Minibinder variants against a putative tick nicotinamide N-methyltransferase

Our target was a putative nicotinamide N-methyltransferase from Ixodoidea.

Here is the target sequence: MLKSPETHITNGASREGFREFEDSHNSAPEAYAYDSLEEYESYFSKVVVSNSEEARGSSSEVRLCTRALVSGSQPLRTVGGALGLDLGCGPMVQFPLLLTSNVECMVLAHYFDQTKTIIQGWLKDDQDNVLNLNDMLASAATLADKPGNALKEQLKSCVADVVSCDLLNREKGHFLPEKYDQNDTFDVVVTSLLLEAVIPDLDTYTKVIKRIQGLLKRRGHLLMNGVLGMTHWDTKAGRFNCVTLTKESLEKVLRDCGFLDLEWTIVDREYFHSVSDYAKSFLLLARKP

And here is the starting minibinder: MERVKVKDPNDQDVQDLMDEVYDHAENGEFDEAMDKLYELLDFSFDNDLSEETIQDVGQVMNQLAGYFFKQGQLEKAAAIMLQIQFFYFWFFQ

This is the structural model for those sequences.
């Protein structure tokens, strides 16, 4: 008995049909666990350097890599127009805000049109914007140890484009507009609570990861924030069925797609309201050789 | 912290929960603040609050994430940030 293409198509159709309400009575929050360079370094240090001299060396190397990604370090400037890609799902700007010091330009790619509109409006200081993201700016500014106005201006000068990402474009396996859908383009790709949330099966997930790897320059990095053990998540508009990731399956996908130096931080779930059935959250750094 | 005031007069019930979250956090009772924040989230999901009130709750969550980060409560700050993603996803998708 085989889980058939109908299951995959139904999950994909469920994504396209998320505008068509299914019964989603038990409500749940939409939240981002998030991330500053310092927060990432803290979690990574706890996992990597819990006790040994070798762990201490590993932690130091990861901190240097992470700091180079976030602080606008010489490696990014040496790349000479270094380009970052943020793949987003909800109306969150913390990753782009914290990444502004590490790239000269950034493309923000969003799966949902409403989220894209909210972010575009906020970047333009549109007074009629549906959601005010300045509270997220304030928290990111705290994490970055910068004044909020300066951080927003840095982001505005850094964002080259805000685009749609069509993760389920099966015809070509491409999910970005053509001008950004080029091999060896980005120095860093960041994604947060997107891929496992909207992709229906592991085969499709693998194709998306393979495409992300293709978009990265050699020695570029994928920074991924997500959840493990999730079978679904809910919004007021309906339920999304999603690929269930384990550490083992995700690690296999990443290695099969050519990623190396996988650095994990994994945190047990604390809040159990019914928006989703995920078991753990994670932050993952991976490198393209 | 500058405390958020619920702006919608029809949703003033939320203010007591917010004030309790702040009280615990400012007294250094971080586990208790998280428990009360989770009560605030449950209330927000279980009741028909206005969009304005939902944004007020989101503001409290963001303030706490930053505050806990400054107080060295990094795991709690990260937990709040994760719940912010689900919260905004639910209400503003």
């Amino acid at each position: 008995m085989l889980k058939s293409p109908e299951t995959h198509i139904t999950n994909g159709a469920s994504r396209e049909g998320f505008r068509e309400f299914e019964d989603s009575h038990n409500s749940a929050p939409e939240a981002y666990a998030y991330d500053s360079l310092e927060e990432y370094e803290s979690y990574f240090s706890k996992v990597v350097v819990s006790n040994s001299e070798e762990a201490r060396g590993s932690s130091s190397e990861v901190r240097l890599c992470t700091r180079a990604l976030v602080s606008g370090s010489q490696p990014l400037r040496t790349v000479g127009g270094a380009l970052g890609l943020d793949l987003g799902c909800g109306p969150m700007v913390q990753f782009p805000l914290l990444l502004t010091s590490n790239v000269e330009c950034m493309v923000l790619a969003h799966y949902f049109d409403q989220t894209k509109t909210i972010i575009q409006g906020w970047l333009k200081d549109d007074q009629d914007n549906v959601l005010n993201l300045n509270d997220m700016l304030a928290s990111a500014a705290t994490l970055a140890d910068k004044p909020g106005n300066a951080l927003k201006e840095q982001l505005k000068s850094c964002v080259a484009d805000v685009v749609s990402c069509d993760l389920l474009n099966r015809e070509k396996g491409h999910f970005l507009p053509e001008k950004y859908d080029q091999n060896d383009t980005f120095d860093v790709v960041v994604t947060s609570l997107l891929l496992e949330a909207v992709i229906p099966d592991l085969d499709t997930y693998t194709k998306v990861i393979k495409r992300i790897q293709g978009l990265l320059k050699r020695r570029g990095h994928l920074l991924m924030n997500g959840v493990l053990g999730m079978t679904h998540w809910d919004t007021k508009a309906g339920r999304f069925n999603c690929v269930t990731l384990t550490k083992e399956s995700l690690e296999k996908v990443l290695r099969d797609c050519g990623f190396l130096d996988l650095e994990w931080t994994i945190v047990d779930r604390e809040y159990f309201h019914s928006v989703s059935d995920y078991a753990k959250s994670f932050l993952l750094l991976a490198r393209k050789p | 912290m500058e405390r958020v005031k619920v702006k919608d007069p029809n949703d003033q019930d939320v203010q007591d929960l917010m004030d309790e979250v702040y009280d615990h956090a400012e007294n250094g009772e971080f586990d208790e603040a998280m428990d009360k924040l989770y009560e605030l989230l449950d209330f927000s999901f279980d009741n028909d609050l206005s969009e304005e009130t939902i944004q007020d709750v989101g503001q409290v969550m963001n303030q706490l994430a930053g505050y806990f980060f400054k107080q060295g409560q990094l795991e709690k700050a990260a937990a709040i940030m994760l719940q912010i993603q689900f919260f905004y996803f639910w209400f503003f998708q």

Every structure and binding outcome here came from prediction, with no experiment behind it.

We began with Phe89Met, in the binder's fourth helix. For this mutant, we'd expect binding to be stronger than the starting design's. The phenylalanine had rested against the target's Cys89, Gly90, Phe112 and Trp233. Methionine kept Cys89 and Trp233, gave up the other two and reached target Leu193, while the binder shifted and brought its Leu74 against target Arg63. A flexible hydrophobic chain may have fitted this pocket more easily than a rigid ring. This mutant became the parent sequence, the design on which further swaps were made and judged.

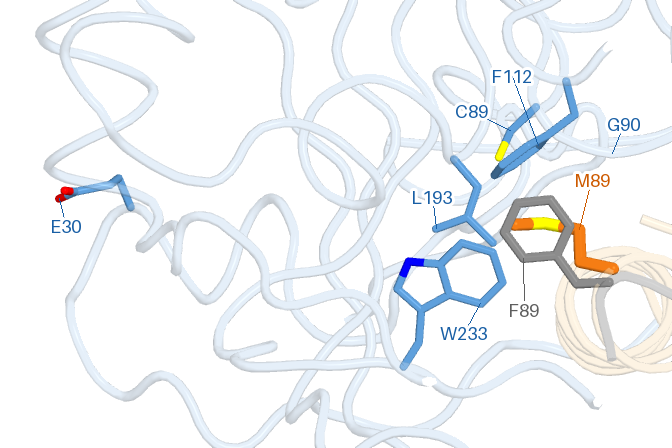
Phe89Met, with the old side chain in gray, the new one in orange, and target residues including Cys89, Phe112, Leu193 and Trp233 in blue. Dashes in these pictures mark polar contacts in a single prediction; the text counts only contacts that most of the models share.

Next came Glu75Pro, early in the same helix. Computationally, this binder bound comparably to the parent sequence. The glutamate had only grazed target Val47, and proline found no lasting partner. The pose moved, but there was apparently little to lose here, and proline is often tolerated near the start of a helix. The swap was not kept.

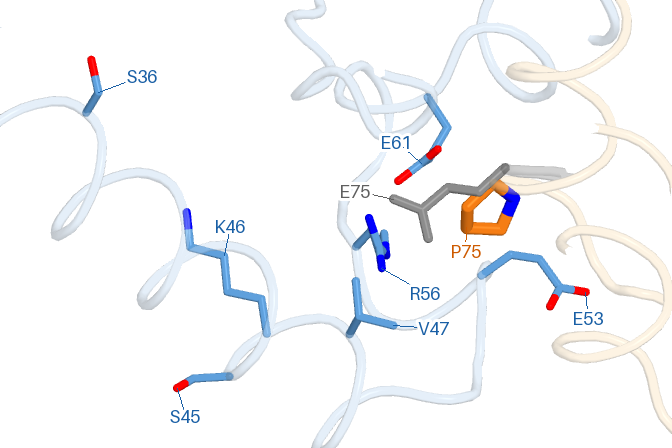
Glu75Pro, shown with target residues including Lys46, Val47 and Glu61.

A turn further along was Ala78Phe, whose predicted effect on binding was neutral. Neither side chain held a steady contact with the target. Elsewhere, as the pose shifted, binder Gln85 lost its hydrogen bond to target Asn225 and gained one to the backbone of Ser192. Binder Phe92 met target Val130, while binder Lys70 and Leu74 left target Thr142 and Arg63. Those changes may have roughly cancelled, and the parent sequence stayed.

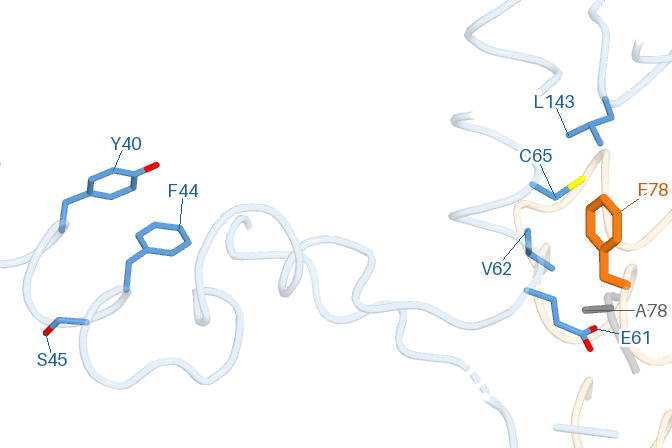
Ala78Phe, shown with target residues including Tyr40, Phe44 and Val62.

For Gln71Asp+Leu82Phe+Gln85Arg, we'd expect binding to be far weaker than the parent sequence's. The mutant could not be placed reliably on the target, so we had only the old contacts to go on. Binder Gln71 had no steady partner, Leu82 lay against target Val227 and Tyr278, and Gln85 touched target Met92 and Leu193 while hydrogen bonding to Ser192 and Asn225. A long, charged arginine in that snug site was a plausible culprit, although the three swaps could not be separated. None was carried forward.

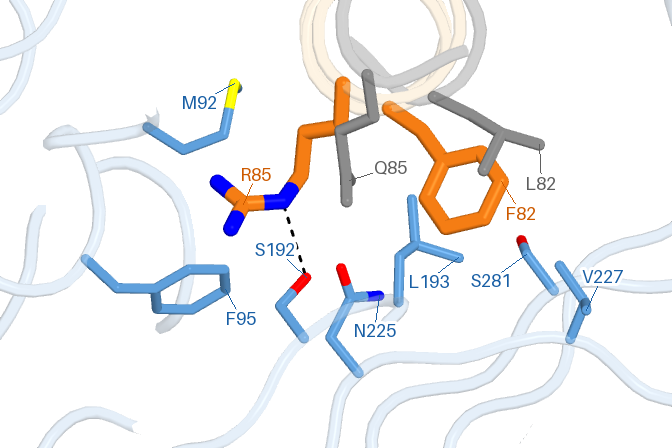
Gln85Arg and Leu82Phe, shown with target residues including Met92, Ser192, Asn225 and Val227.

Back at position 78, the binder carrying Ala78Ile bound unfavorably in the prediction compared with the parent sequence. Where alanine had made no steady contact, isoleucine leaned on target Tyr43 in a shifted pose, so an added contact was no guarantee of improvement. Size alone seemed an unlikely cause, since phenylalanine had been tolerated. Perhaps isoleucine's branching close to the backbone suited the helix less well. Alanine stayed.

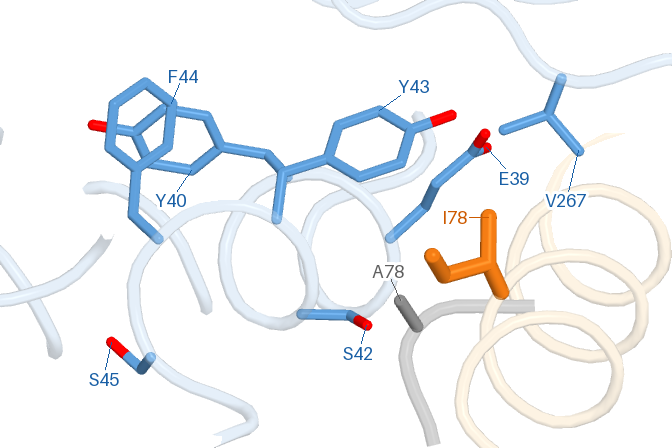
Ala78Ile, shown with target residues including Tyr40, Tyr43 and Phe44.

Asp42Met took us to the binder's second helix, and its computed effect was strongly unfavorable for binding. The aspartate had sat against target Tyr271 and hydrogen bonded to it through both side chain and backbone. With methionine, no dependable arrangement of the complex emerged. Methionine is a poor substitute for a carboxylate as a hydrogen bond acceptor, which suggested that a polar hold on this target loop mattered. The swap was dropped.

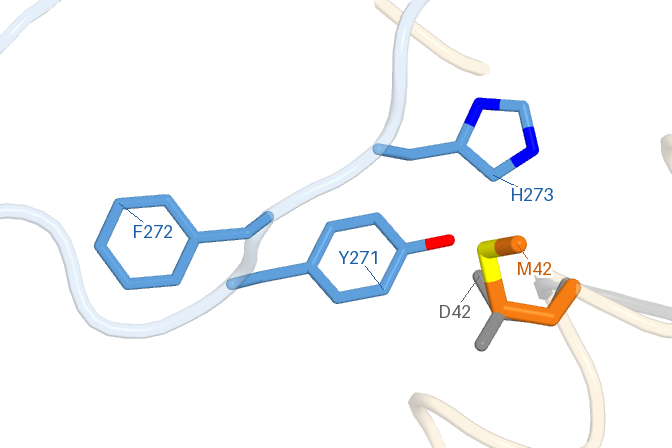
Asp42Met laid onto the parent sequence's pose, with target Tyr271, Phe272 and His273.

Then came Glu75Leu+Gln83Met+Gln85Leu, for which we'd expect much weaker binding than the parent sequence's. Again the model gave no trustworthy pose. Binder Glu75 had hardly been involved, but Gln83 had touched target Tyr271 and hydrogen bonded to Tyr278, and Gln85 had bonded to target Ser192 and Asn225. Hydrophobic replacements would probably forfeit those bonds. This mutant and the earlier triple both altered Gln85, which cast suspicion on that change without isolating it. The parent sequence stood.

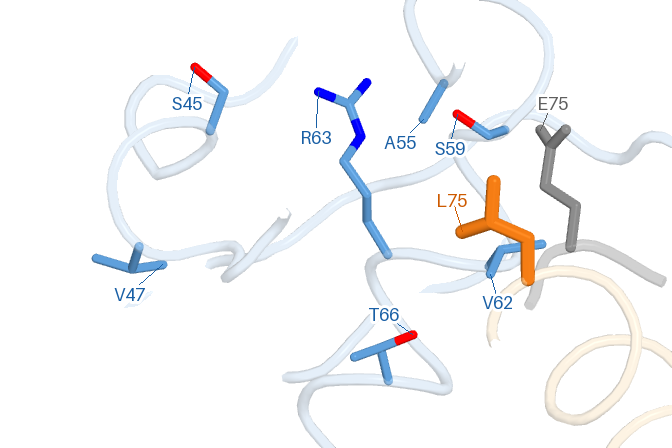
Glu75Leu, shown with target residues including Val47, Val62 and Arg63.

Computationally, the binder carrying Leu41Ile, in the second helix, bound less favorably than the parent sequence. Leucine had pressed against target Tyr271, whereas isoleucine made no steady contact. The pose shifted, and the neighboring binder residue, Asp42, lost its backbone hydrogen bond to that tyrosine. Leucine and isoleucine contain the same atoms, so the difference was probably one of shape. Leucine was retained.

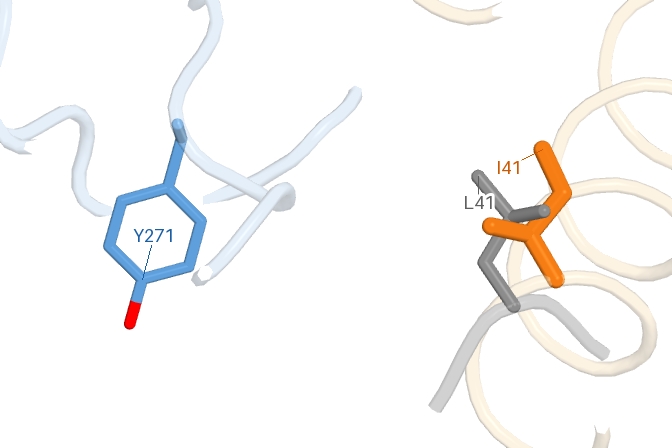
Leu41Ile, shown with target Tyr271.

Next door, Asp42Leu had an unfavorable predicted effect on binding. The hydrogen bonds to target Tyr271 disappeared, and leucine merely brushed target Ser274. In the shifted pose, binder Met34 and Tyr38 picked up target Tyr271 and Phe272, but binder Leu41 and Leu74 lost Tyr271 and Arg63. The penalty was smaller than with methionine, yet both results suggested that a greasy side chain could not do the aspartate's job. Asp42 remained.

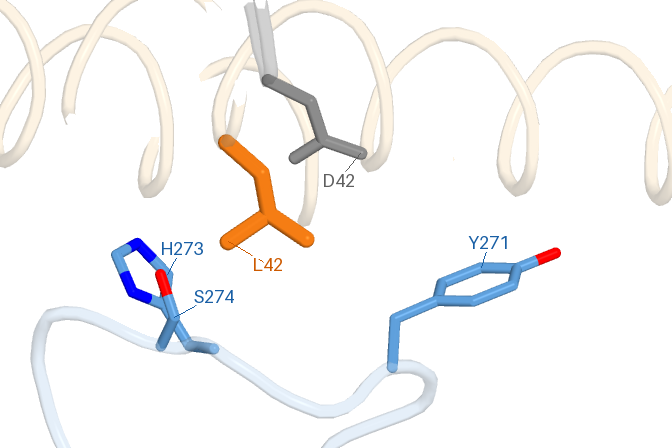
Asp42Leu, shown with target Tyr271, His273 and Ser274.

For Gln71Lys, in the third helix, we'd expect binding on par with the parent sequence's. Neither residue engaged the target steadily, although the pose moved and binder Phe92 gained a contact with target Val130. The added positive charge apparently had nothing to act on, and the swap was not adopted.

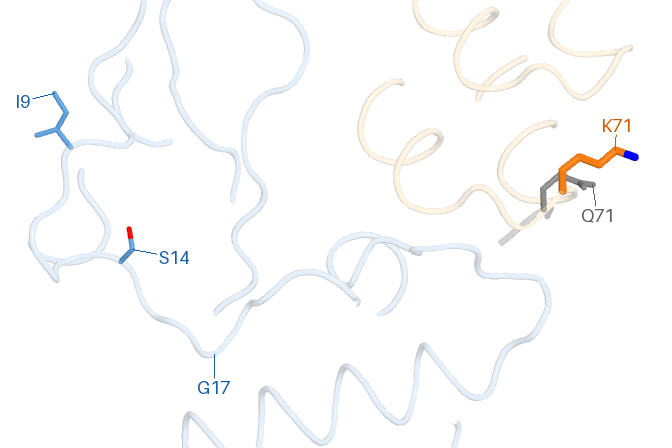
Gln71Lys, shown with target Ile9, Ser14 and Gly17.

We then came to Trp90Tyr, near the end of the fourth helix. In the model, this binder bound far more favorably than the parent sequence. Both rings lay against target Asp234, Thr235, Lys236 and Val275, and both residues made a backbone-to-backbone hydrogen bond with Lys236, so the local contacts did not explain the gain. The smaller ring may have let the helix settle better, since the pose shifted and binder Leu82 reached target Ser281. This mutant became the new parent sequence.

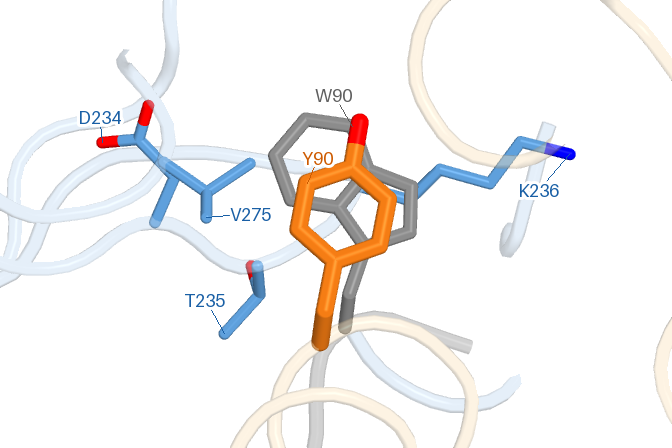
Trp90Tyr, shown with target Asp234, Thr235, Lys236 and Val275.

On that background, Phe45Tyr+Ala65Leu+Phe92Trp had a favorable predicted effect on binding. In the second helix, Tyr45 kept phenylalanine's contacts with target Tyr271, His273 and Val275. In the third, Leu65 reached target Ser139, where alanine had lacked a partner. In the binder's tail, Trp92 kept target Pro91 and Leu131 and added Ile118. Binder Asn62 also gained a hydrogen bond to target Gln94, while binder Met81 lost touch with Leu143. Larger side chains may have filled spare room, but no single swap could take the credit. All three entered the parent sequence.

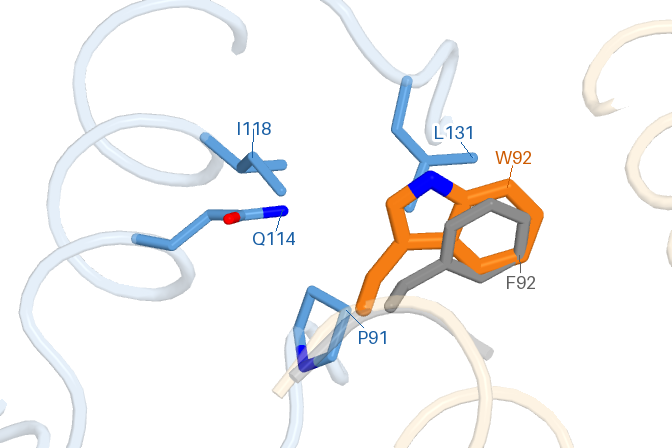
Phe92Trp, shown with target Pro91, Gln114, Ile118 and Leu131.

For Tyr90Asn, we'd expect binding about level with this parent sequence's. Asparagine kept the backbone bond with target Lys236 and the contact with Thr235, and exchanged the ring's remaining packing for a hydrogen bond to the backbone of Asp234. Binder Asp48 lost its salt bridge with Lys236. An aromatic ring therefore seemed dispensable here, and the earlier gain may have owed more to removing tryptophan's bulk. Tyrosine stayed.

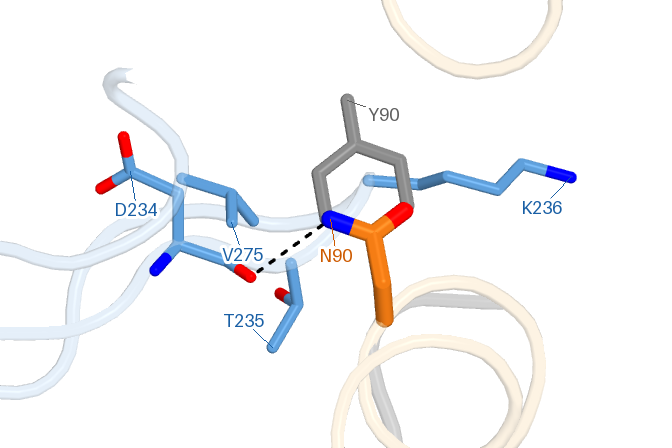
Tyr90Asn, shown with target Asp234, Thr235, Lys236 and Val275.

Computationally, the binder carrying Tyr38Met+Tyr45Gln+Met81Ser bound comparably to the parent sequence. Met38 gave up a hydrogen bond to target Glu270 but spread across Tyr271, Phe272 and His273. Gln45 traded ring packing for a hydrogen bond to target Ser274, and Ser81 only skimmed target Gln94, where methionine had touched Leu69, Gln94 and Phe95. Binder Leu41 moved from Tyr271 to His273 and Asp42 lost its hydrogen bonds to Tyr271, but binder Asp31 now bonded to that tyrosine and Met34 rested against it, which may have compensated. These swaps were not kept.

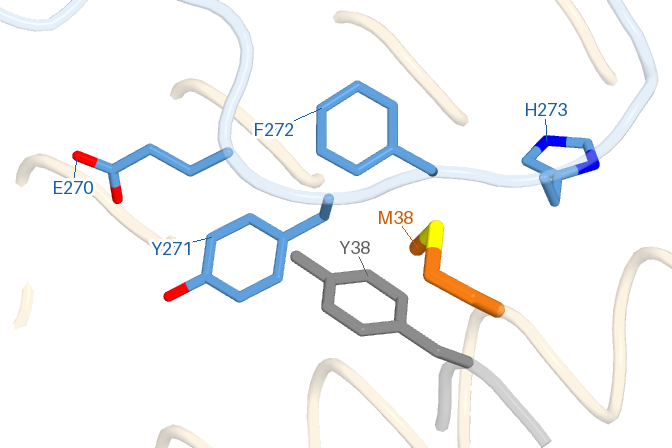
Tyr38Met, shown with target Glu270, Tyr271, Phe272 and His273.

The best design overall thus carried Phe45Tyr+Ala65Leu+Phe89Met+Trp90Tyr+Phe92Trp. It was predicted to bind far better than the start, with a confidently modelled interface.

Here is its sequence: MERVKVKDPNDQDVQDLMDEVYDHAENGEFDEAMDKLYELLDFSYDNDLSEETIQDVGQVMNQLLGYFFKQGQLEKAAAIMLQIQFFYMYFWQ

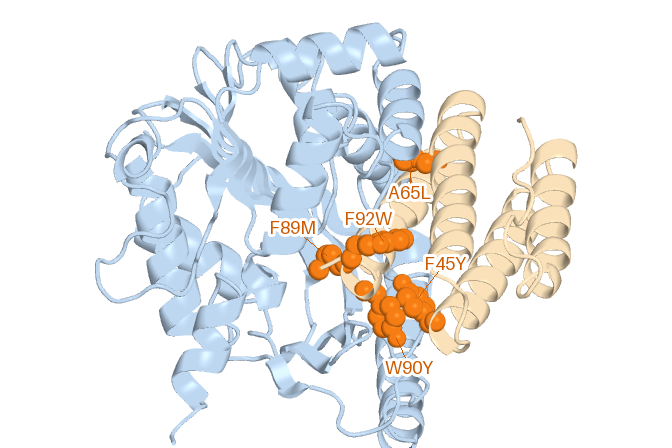
The whole final complex, with the target in pale blue, the binder in pale orange, and side chains that differ from the start as orange spheres.

So what did this target want from a binder? The predictions favored an interface carried by the fourth helix, with binder Leu82, Ile84, Phe86 and Tyr88 covering target residues such as Met92, Leu193 and Tyr278, and binder Gln83 and Gln85 supplying hydrogen bonds. They preferred flexible methionine to phenylalanine at 89, and something smaller than tryptophan at 90, where tyrosine and asparagine did about equally well. The binder's Tyr45, Leu65 and Trp92 were favored as a set.

On the second helix, the predictions favored a hold on target Tyr271 that combined packing with hydrogen bonding, supplied in the best design by Leu41 and Asp42. They argued against hydrophobic replacements at binder position 42, isoleucine at 41 or 78, and the combinations that removed Gln85, and they offered no gain from the swaps tried at 71, 75 and 78.